# Fitting a helical minibinder to TssJ

A protein surface that mixes nonpolar side chains with acids and bases poses a double problem. A binder must cover the nonpolar patch closely, and it must also compensate the charged groups that lose water when the proteins meet. The site studied here, on the type VI secretion system lipoprotein TssJ from an unclassified Commensalibacter, was such a surface.

The target sequence, possibly a single domain of the protein, was: MSINNRKLLGISICLLVLSGCGSSKKDVQQASVNEPEKAHHIKELYLQFNTDKNLNPDQDNQPLSVMVRIYQIKDNQAFLQTNYKDLLKEKNDVVKQNTLSRYDIILKPNEKILLHRSLEKETIYIVIVAFFRKPDLEKNNWKAIIRRDYLIKKKPRIVDVNANNLSVKPTKKELKDQKKK

The starting minibinder, 72 residues long, was: DDEDEDDKDLLRLLAFNMRQQFGDNSEIRGVLAEAERKGLTPRAFIKRLRKAVKGNPTIFRRVSDLLELFED

All structures and binding effects came from computation, not experiment. In each round, a script made substitutions in the incumbent, the best design so far, and the variant was compared with it. Target residues are labelled as such below, and all others belong to the binder.

## The charged flanks

Round 1 tested D9E/E71S. D9, in helix 1, formed a salt bridge with target R102 while lying near the like charge of target E90. E71, in the C-terminal tail, hydrogen-bonded through its backbone to target K85. Upon these substitutions, the complex was predicted to form far less readily. The variant had no reliable pose, so the loss could not be traced to either position.

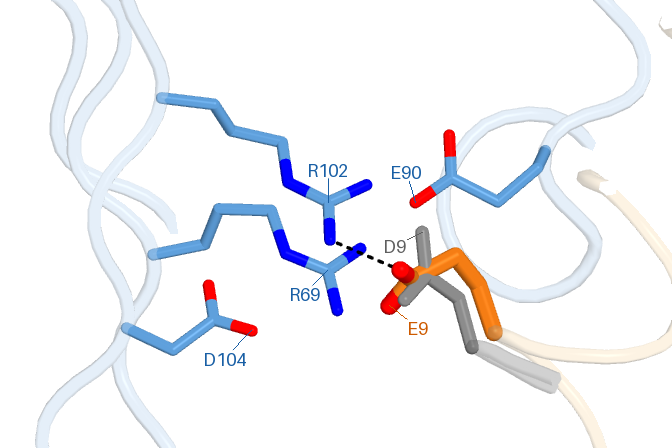
D9E is shown with target R69, E90, R102 and D104, the old side chain in gray, the new one in orange and the target residues in blue. Throughout, dashed lines are the polar contacts of just the one model drawn; the description keeps to bonds found in a majority of the models.

Round 2 combined D9I/D72N, replacing the aspartates that paired with target R102 and target K89, respectively. Grafting these onto the incumbent greatly loosened its modelled grip, and the binder could not be placed with confidence. Neither new residue could form a salt bridge, and isoleucine offered no side-chain hydrogen bond in exchange, which may have contributed.

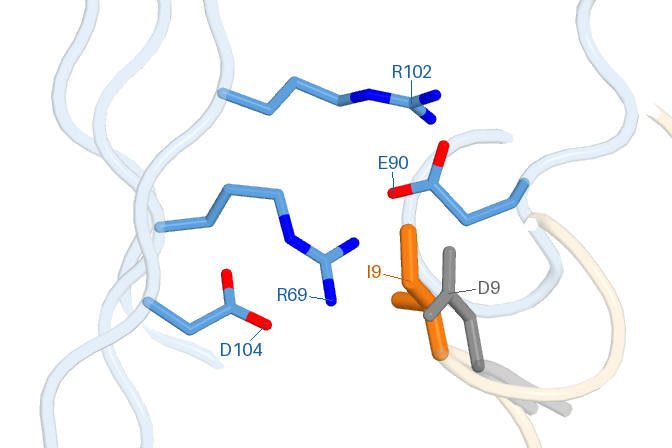
D9I is shown with target R69, E90, R102 and D104.

Round 3 made R62Y in helix 4, where the arginine lay against target Q59. Once it was made, the computed interaction was severely undermined. No dependable contacts emerged, but the result suggested that a rigid, neutral ring was a poor replacement for a flexible cation at this polar site.

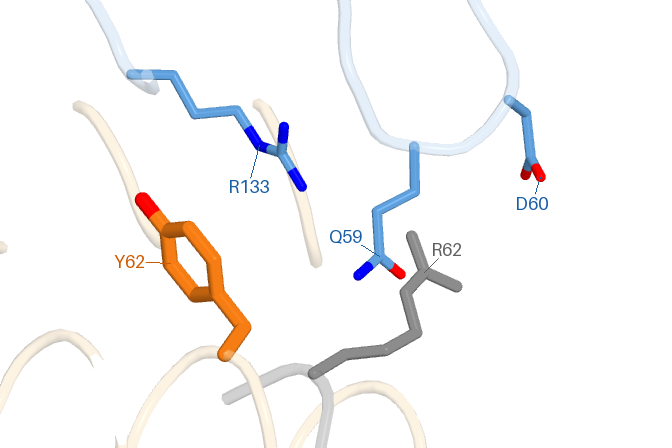
R62Y is shown with target Q59, D60 and R133.

## The central face of helix 1

Round 4 introduced F16L/Q20M. F16 rested on target S65, V66, M67 and I106, while Q20 touched target L64 and S65 and hydrogen-bonded to the latter's backbone. The resulting complex was predicted to be much looser than the incumbent's, and its geometry was uncertain. Leucine offered less surface than the ring, and methionine lacked the hydrogen-bonding amide. Either loss could have mattered.

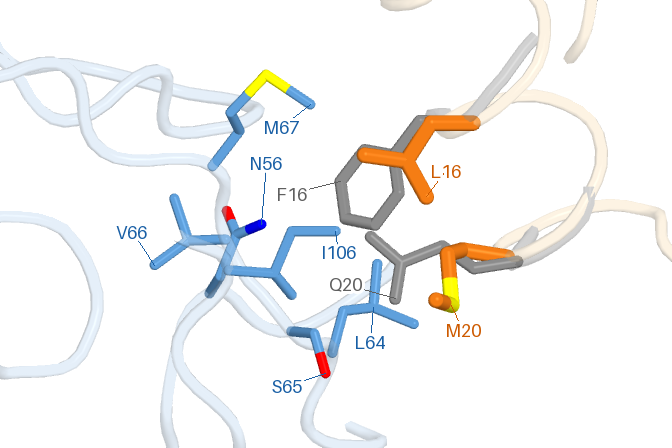
F16L/Q20M is overlaid on the earlier design's pose, with target L64, S65, V66, M67 and I106.

Round 5 tested L10R, at a leucine that leaned on target K89. Upon this substitution, the complex was expected to form far less readily. The model did not settle on a pose. A plausible cause was the placement of a long, positive side chain beside a lysine.

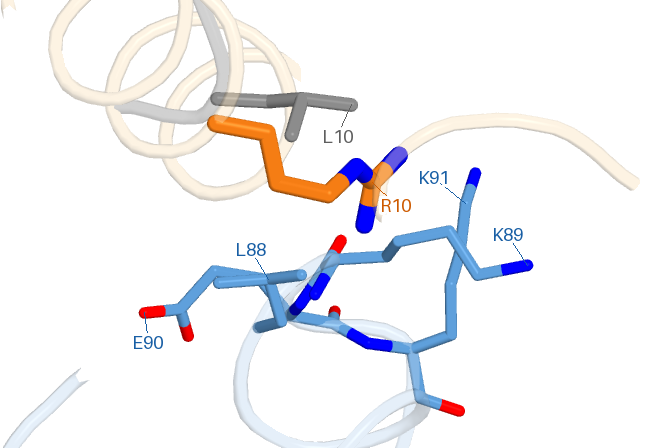
L10R is overlaid on the earlier design's pose, with target L88, K89, E90 and K91.

Round 6 made F16W, enlarging the ring that covered target S65, V66, M67 and I106. Grafting it onto the incumbent sharply loosened the predicted grip and left no trustworthy placement. Aromatic character alone was apparently insufficient, perhaps because this patch matched the size and shape of phenylalanine.

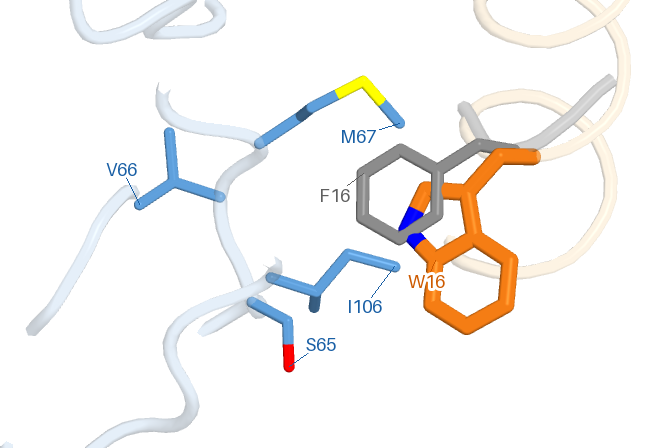
F16W is overlaid on the earlier design's pose, with target S65, V66, M67 and I106.

## Along helix 1, helix 4 and the tail

Round 7 paired D6E/L69K. D6 formed a salt bridge with target K96 but also pressed against the acidic target E90, and L69, in helix 4, touched target R133. Once both substitutions were made, the modelled interaction was undermined, and the new contacts were unresolved. Repulsion was possible at either site, since glutamate kept an acid near an acid and lysine brought a base toward a base.

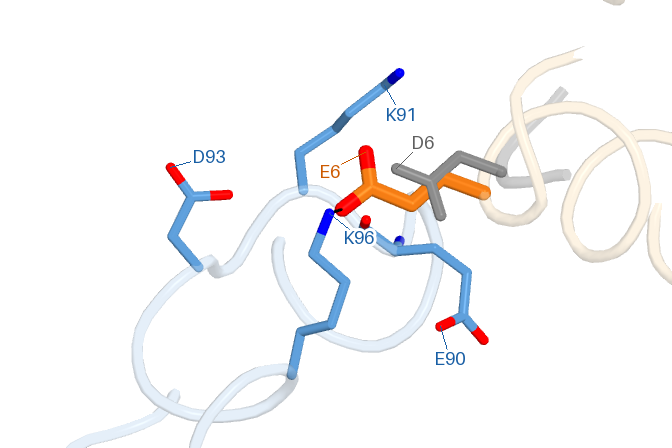
D6E is shown with target E90, K91, D93 and K96.

Round 8 tried D9Q/Q21N, neutralizing the partner of target R102 and shortening the glutamine that touched target L64. The complex bearing this pair was computed to be far looser than the incumbent's. Without a credible pose, the effects of lost charge and altered reach could not be separated.

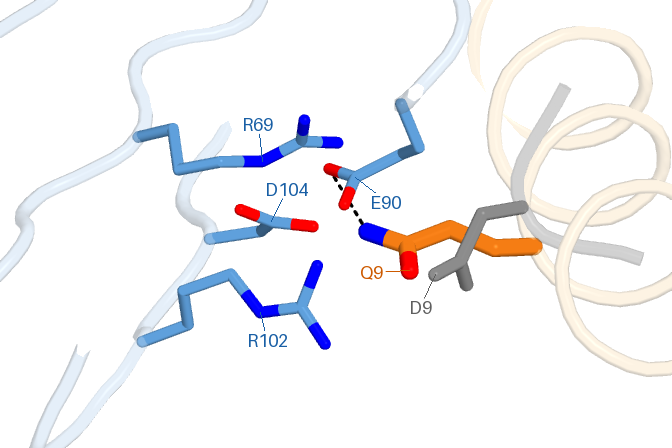
D9Q is shown with target R69, E90, R102 and D104.

Round 9 combined F16L/Q21M, changing the ring over target M67 and its neighbours and the glutamine beside target L64. Upon these substitutions, the complex was predicted to form much less readily, with no well-defined arrangement. Every variant that replaced F16 had fared badly, consistent with a need for phenylalanine, although F16L had not been tested alone.

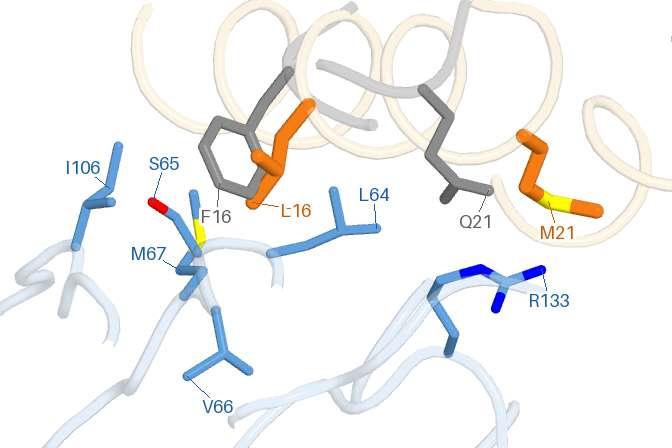
F16L/Q21M is shown with target L64, S65, V66, M67, I106 and R133.

Round 10 introduced R62S/E71P, at the arginine against target Q59 and the tail residue whose backbone bonded to target K85. Grafting the pair onto the incumbent loosened its expected grip, and the starting design remained in place. The pose was uncertain, but serine may have lacked the necessary reach, or proline may have constrained the tail.

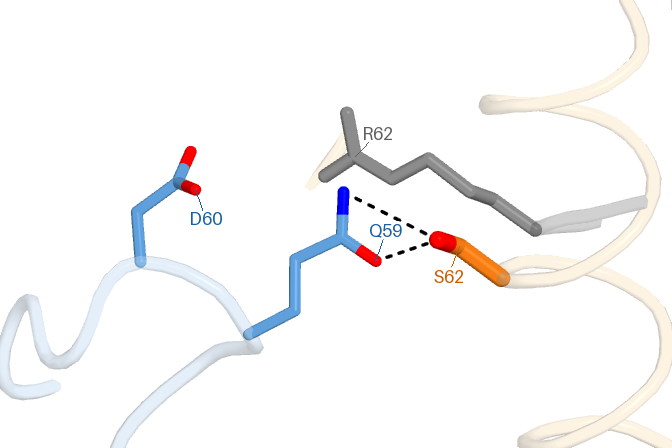
R62S is shown with target Q59 and D60.

Round 11 tested D6S/I59L. D6 lay between an attractive partner, target K96, and a repulsive one, target E90. I59, in helix 4, had no persistent contact with the target. Once these substitutions were made, the predicted interaction was strengthened, and the variant became the incumbent.

S6 hydrogen-bonded to target K96, while L59 still made no lasting contact. Serine probably relieved the repulsion while keeping a polar link to the lysine. An indirect contribution from L59, through the binder's own packing, could not be excluded.

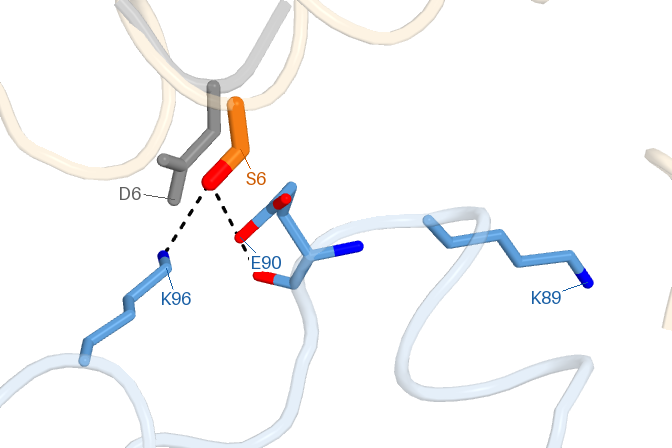
D6S is shown with target K89, E90 and K96.

Round 12 made E71D in the tail, where the glutamate now only grazed target K85 and K89. The modelled complex was about as tight as that of the incumbent, which was retained. D71 formed a backbone hydrogen bond to target K89. A contact made through the main chain may have depended little on which acid occupied the position.

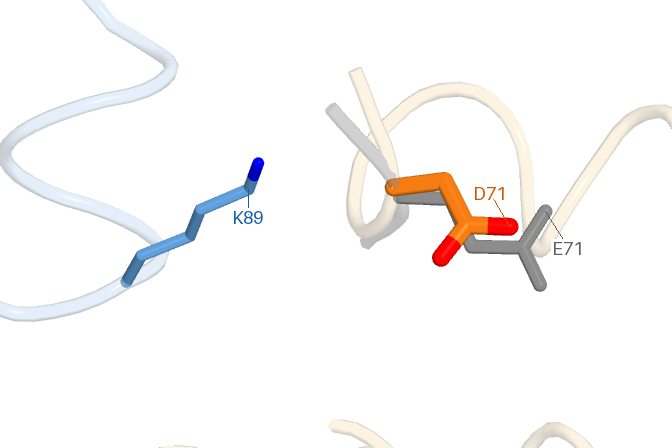
E71D is shown with target K89.

## Around target E90 and the neighbouring polar contacts

Round 13 paired D9E/E68D. D9 still bridged to target R102 near target E90, and E68, in helix 4, brushed target K85. Upon these substitutions, the complex was computed to form less readily. E9 formed salt bridges with target R69 and R102, but it also pressed on target E90 and approached target D104. The contact at position 68 stayed marginal. The longer acid may have gained more repulsion than attraction, though E68D could have shared the blame.

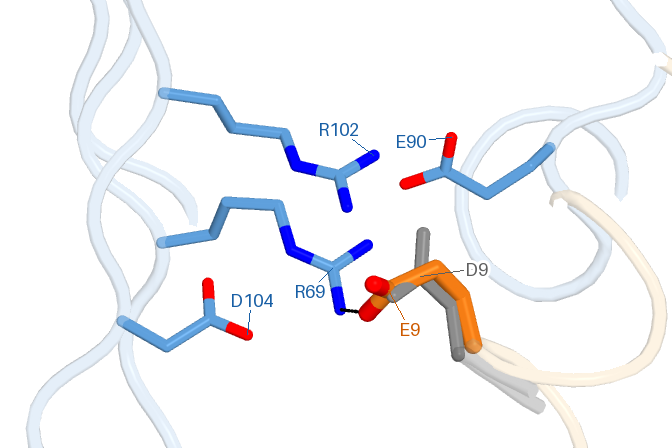
D9E is shown with target R69, E90, R102 and D104.

Round 14 tested L10V, shortening the side chain that lay on target K89. Grafting it onto the incumbent improved the predicted grip, and it was carried forward. V10 contacted target K89 and E90, and E68 regained a backbone hydrogen bond to target K85 that the starting design had made. A compact, neutral residue may have let the binder seat more closely, an inference that also fitted the poor result with arginine.

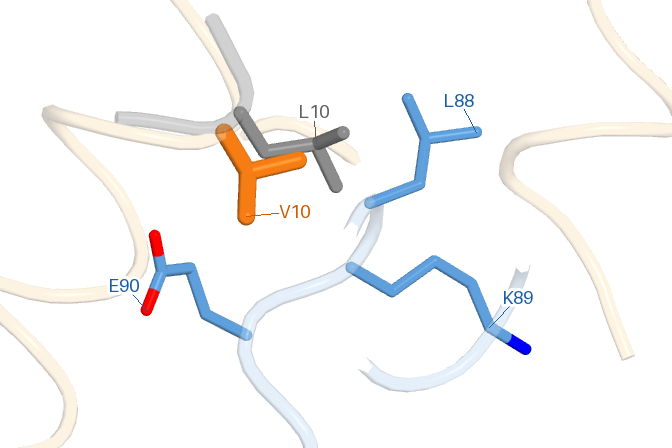
L10V is shown with target L88, K89 and E90.

Round 15 made S6L, at the serine that touched target E90 and hydrogen-bonded to target K96. Once it was made, the computed interaction was undermined. L6 lay against both residues but lost the hydrogen bond, and a new one between R62 and target Q59 did not make up the difference. A nonpolar group probably screened these charges from water without offering them a partner.

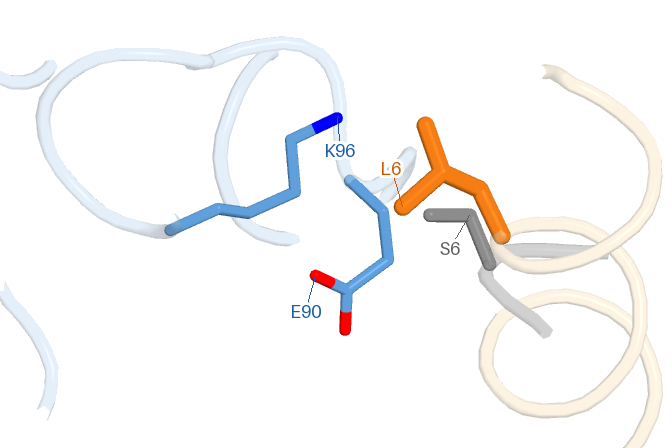
S6L is shown with target E90 and K96.

Round 16 combined S6T/Q20E, changing the serine beside target E90 and K96 and the glutamine on target L64 and S65. The complex bearing them was predicted to be looser than the incumbent's. Both new residues kept the old contacts, including the hydrogen bonds, and Q21 gained a contact with target R133. The contacts therefore did not explain the loss.

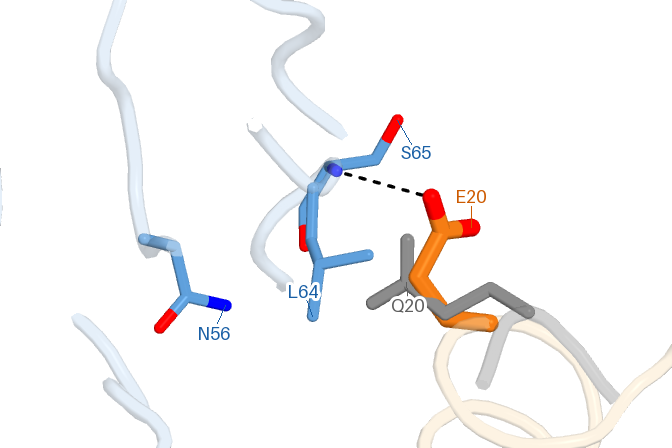
Q20E is shown with target N56, L64 and S65.

Round 17 introduced D9S/D65E. D9 paired with target R102 while pressing against target E90, and D65, in helix 4, scarcely reached target Q59. Upon these substitutions, the complex was predicted to form more readily, and the variant became the incumbent.

S9 hydrogen-bonded to target R69, E90 and R102. E65 hydrogen-bonded to target Q59 and formed salt bridges with target R133 and K134. A small hydroxyl, able to donate and accept hydrogen bonds, probably suited the mixed charges around position 9 better than the bulkier glutamate, isoleucine or glutamine had. The added methylene at position 65 apparently brought the acid within reach of the bases. Neither substitution was tested alone, so the gain belonged to the pair.

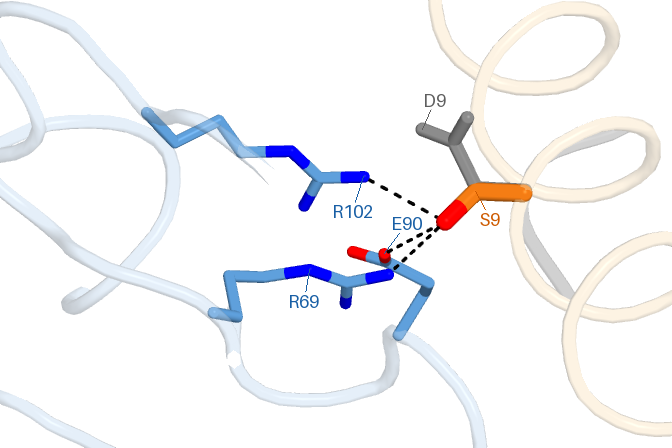
D9S is shown with target R69, E90 and R102.

## The interface as a whole

The best design came from round 17 and carried D6S/D9S/L10V/I59L/D65E. It was predicted to bind far better than the starting design, and its interface was modelled with confidence.

Its sequence was: DDEDESDKSVLRLLAFNMRQQFGDNSEIRGVLAEAERKGLTPRAFIKRLRKAVKGNPTLFRRVSELLELFED

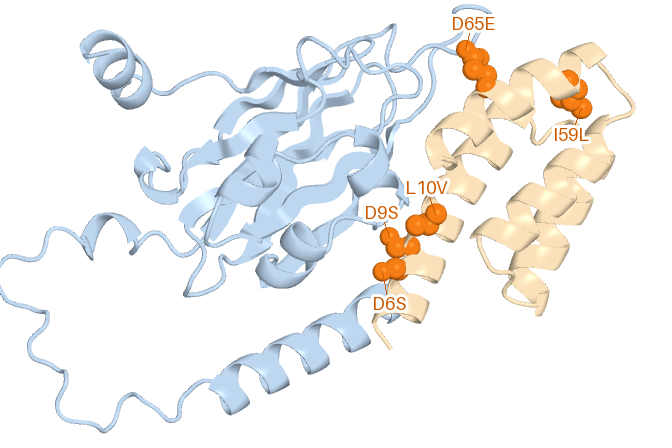
The whole final complex is shown with the target in pale blue, the binder in pale orange and the side chains that differ from the start as orange spheres.

The predictions favored a nonpolar centre on helix 1, with F16 over target S65, V66, M67 and I106. L13 lay on target M67, L88 and F131, and F70 of helix 4 also met target L88, although neither was varied. Glutamines at positions 20 and 21 bordered this centre at target L64, with Q20 bonding to the backbone of target S65.

Around target E90, the favored design had small, uncharged side chains: serines at positions 6 and 9 for hydrogen bonding, and valine at position 10 for packing. On helix 4 it had long, charged ones, with R62 reaching target Q59 and D60, and E65 reaching target Q59, R133 and K134. The C-terminal end held target K85 and K89 through backbone hydrogen bonds from E68 and E71 and a salt bridge from D72, and position 71 accepted either acid.

Single substitutions argued against leucine at position 6, arginine at 10, tryptophan at 16 and tyrosine at 62. Paired ones argued, less directly, against larger residues at position 9 and against replacing Q20 or Q21. Overall, the predictions favored keeping the central phenylalanine, using small polar residues where the target's acids and bases were intermixed, and giving charged side chains enough length to reach an opposite charge.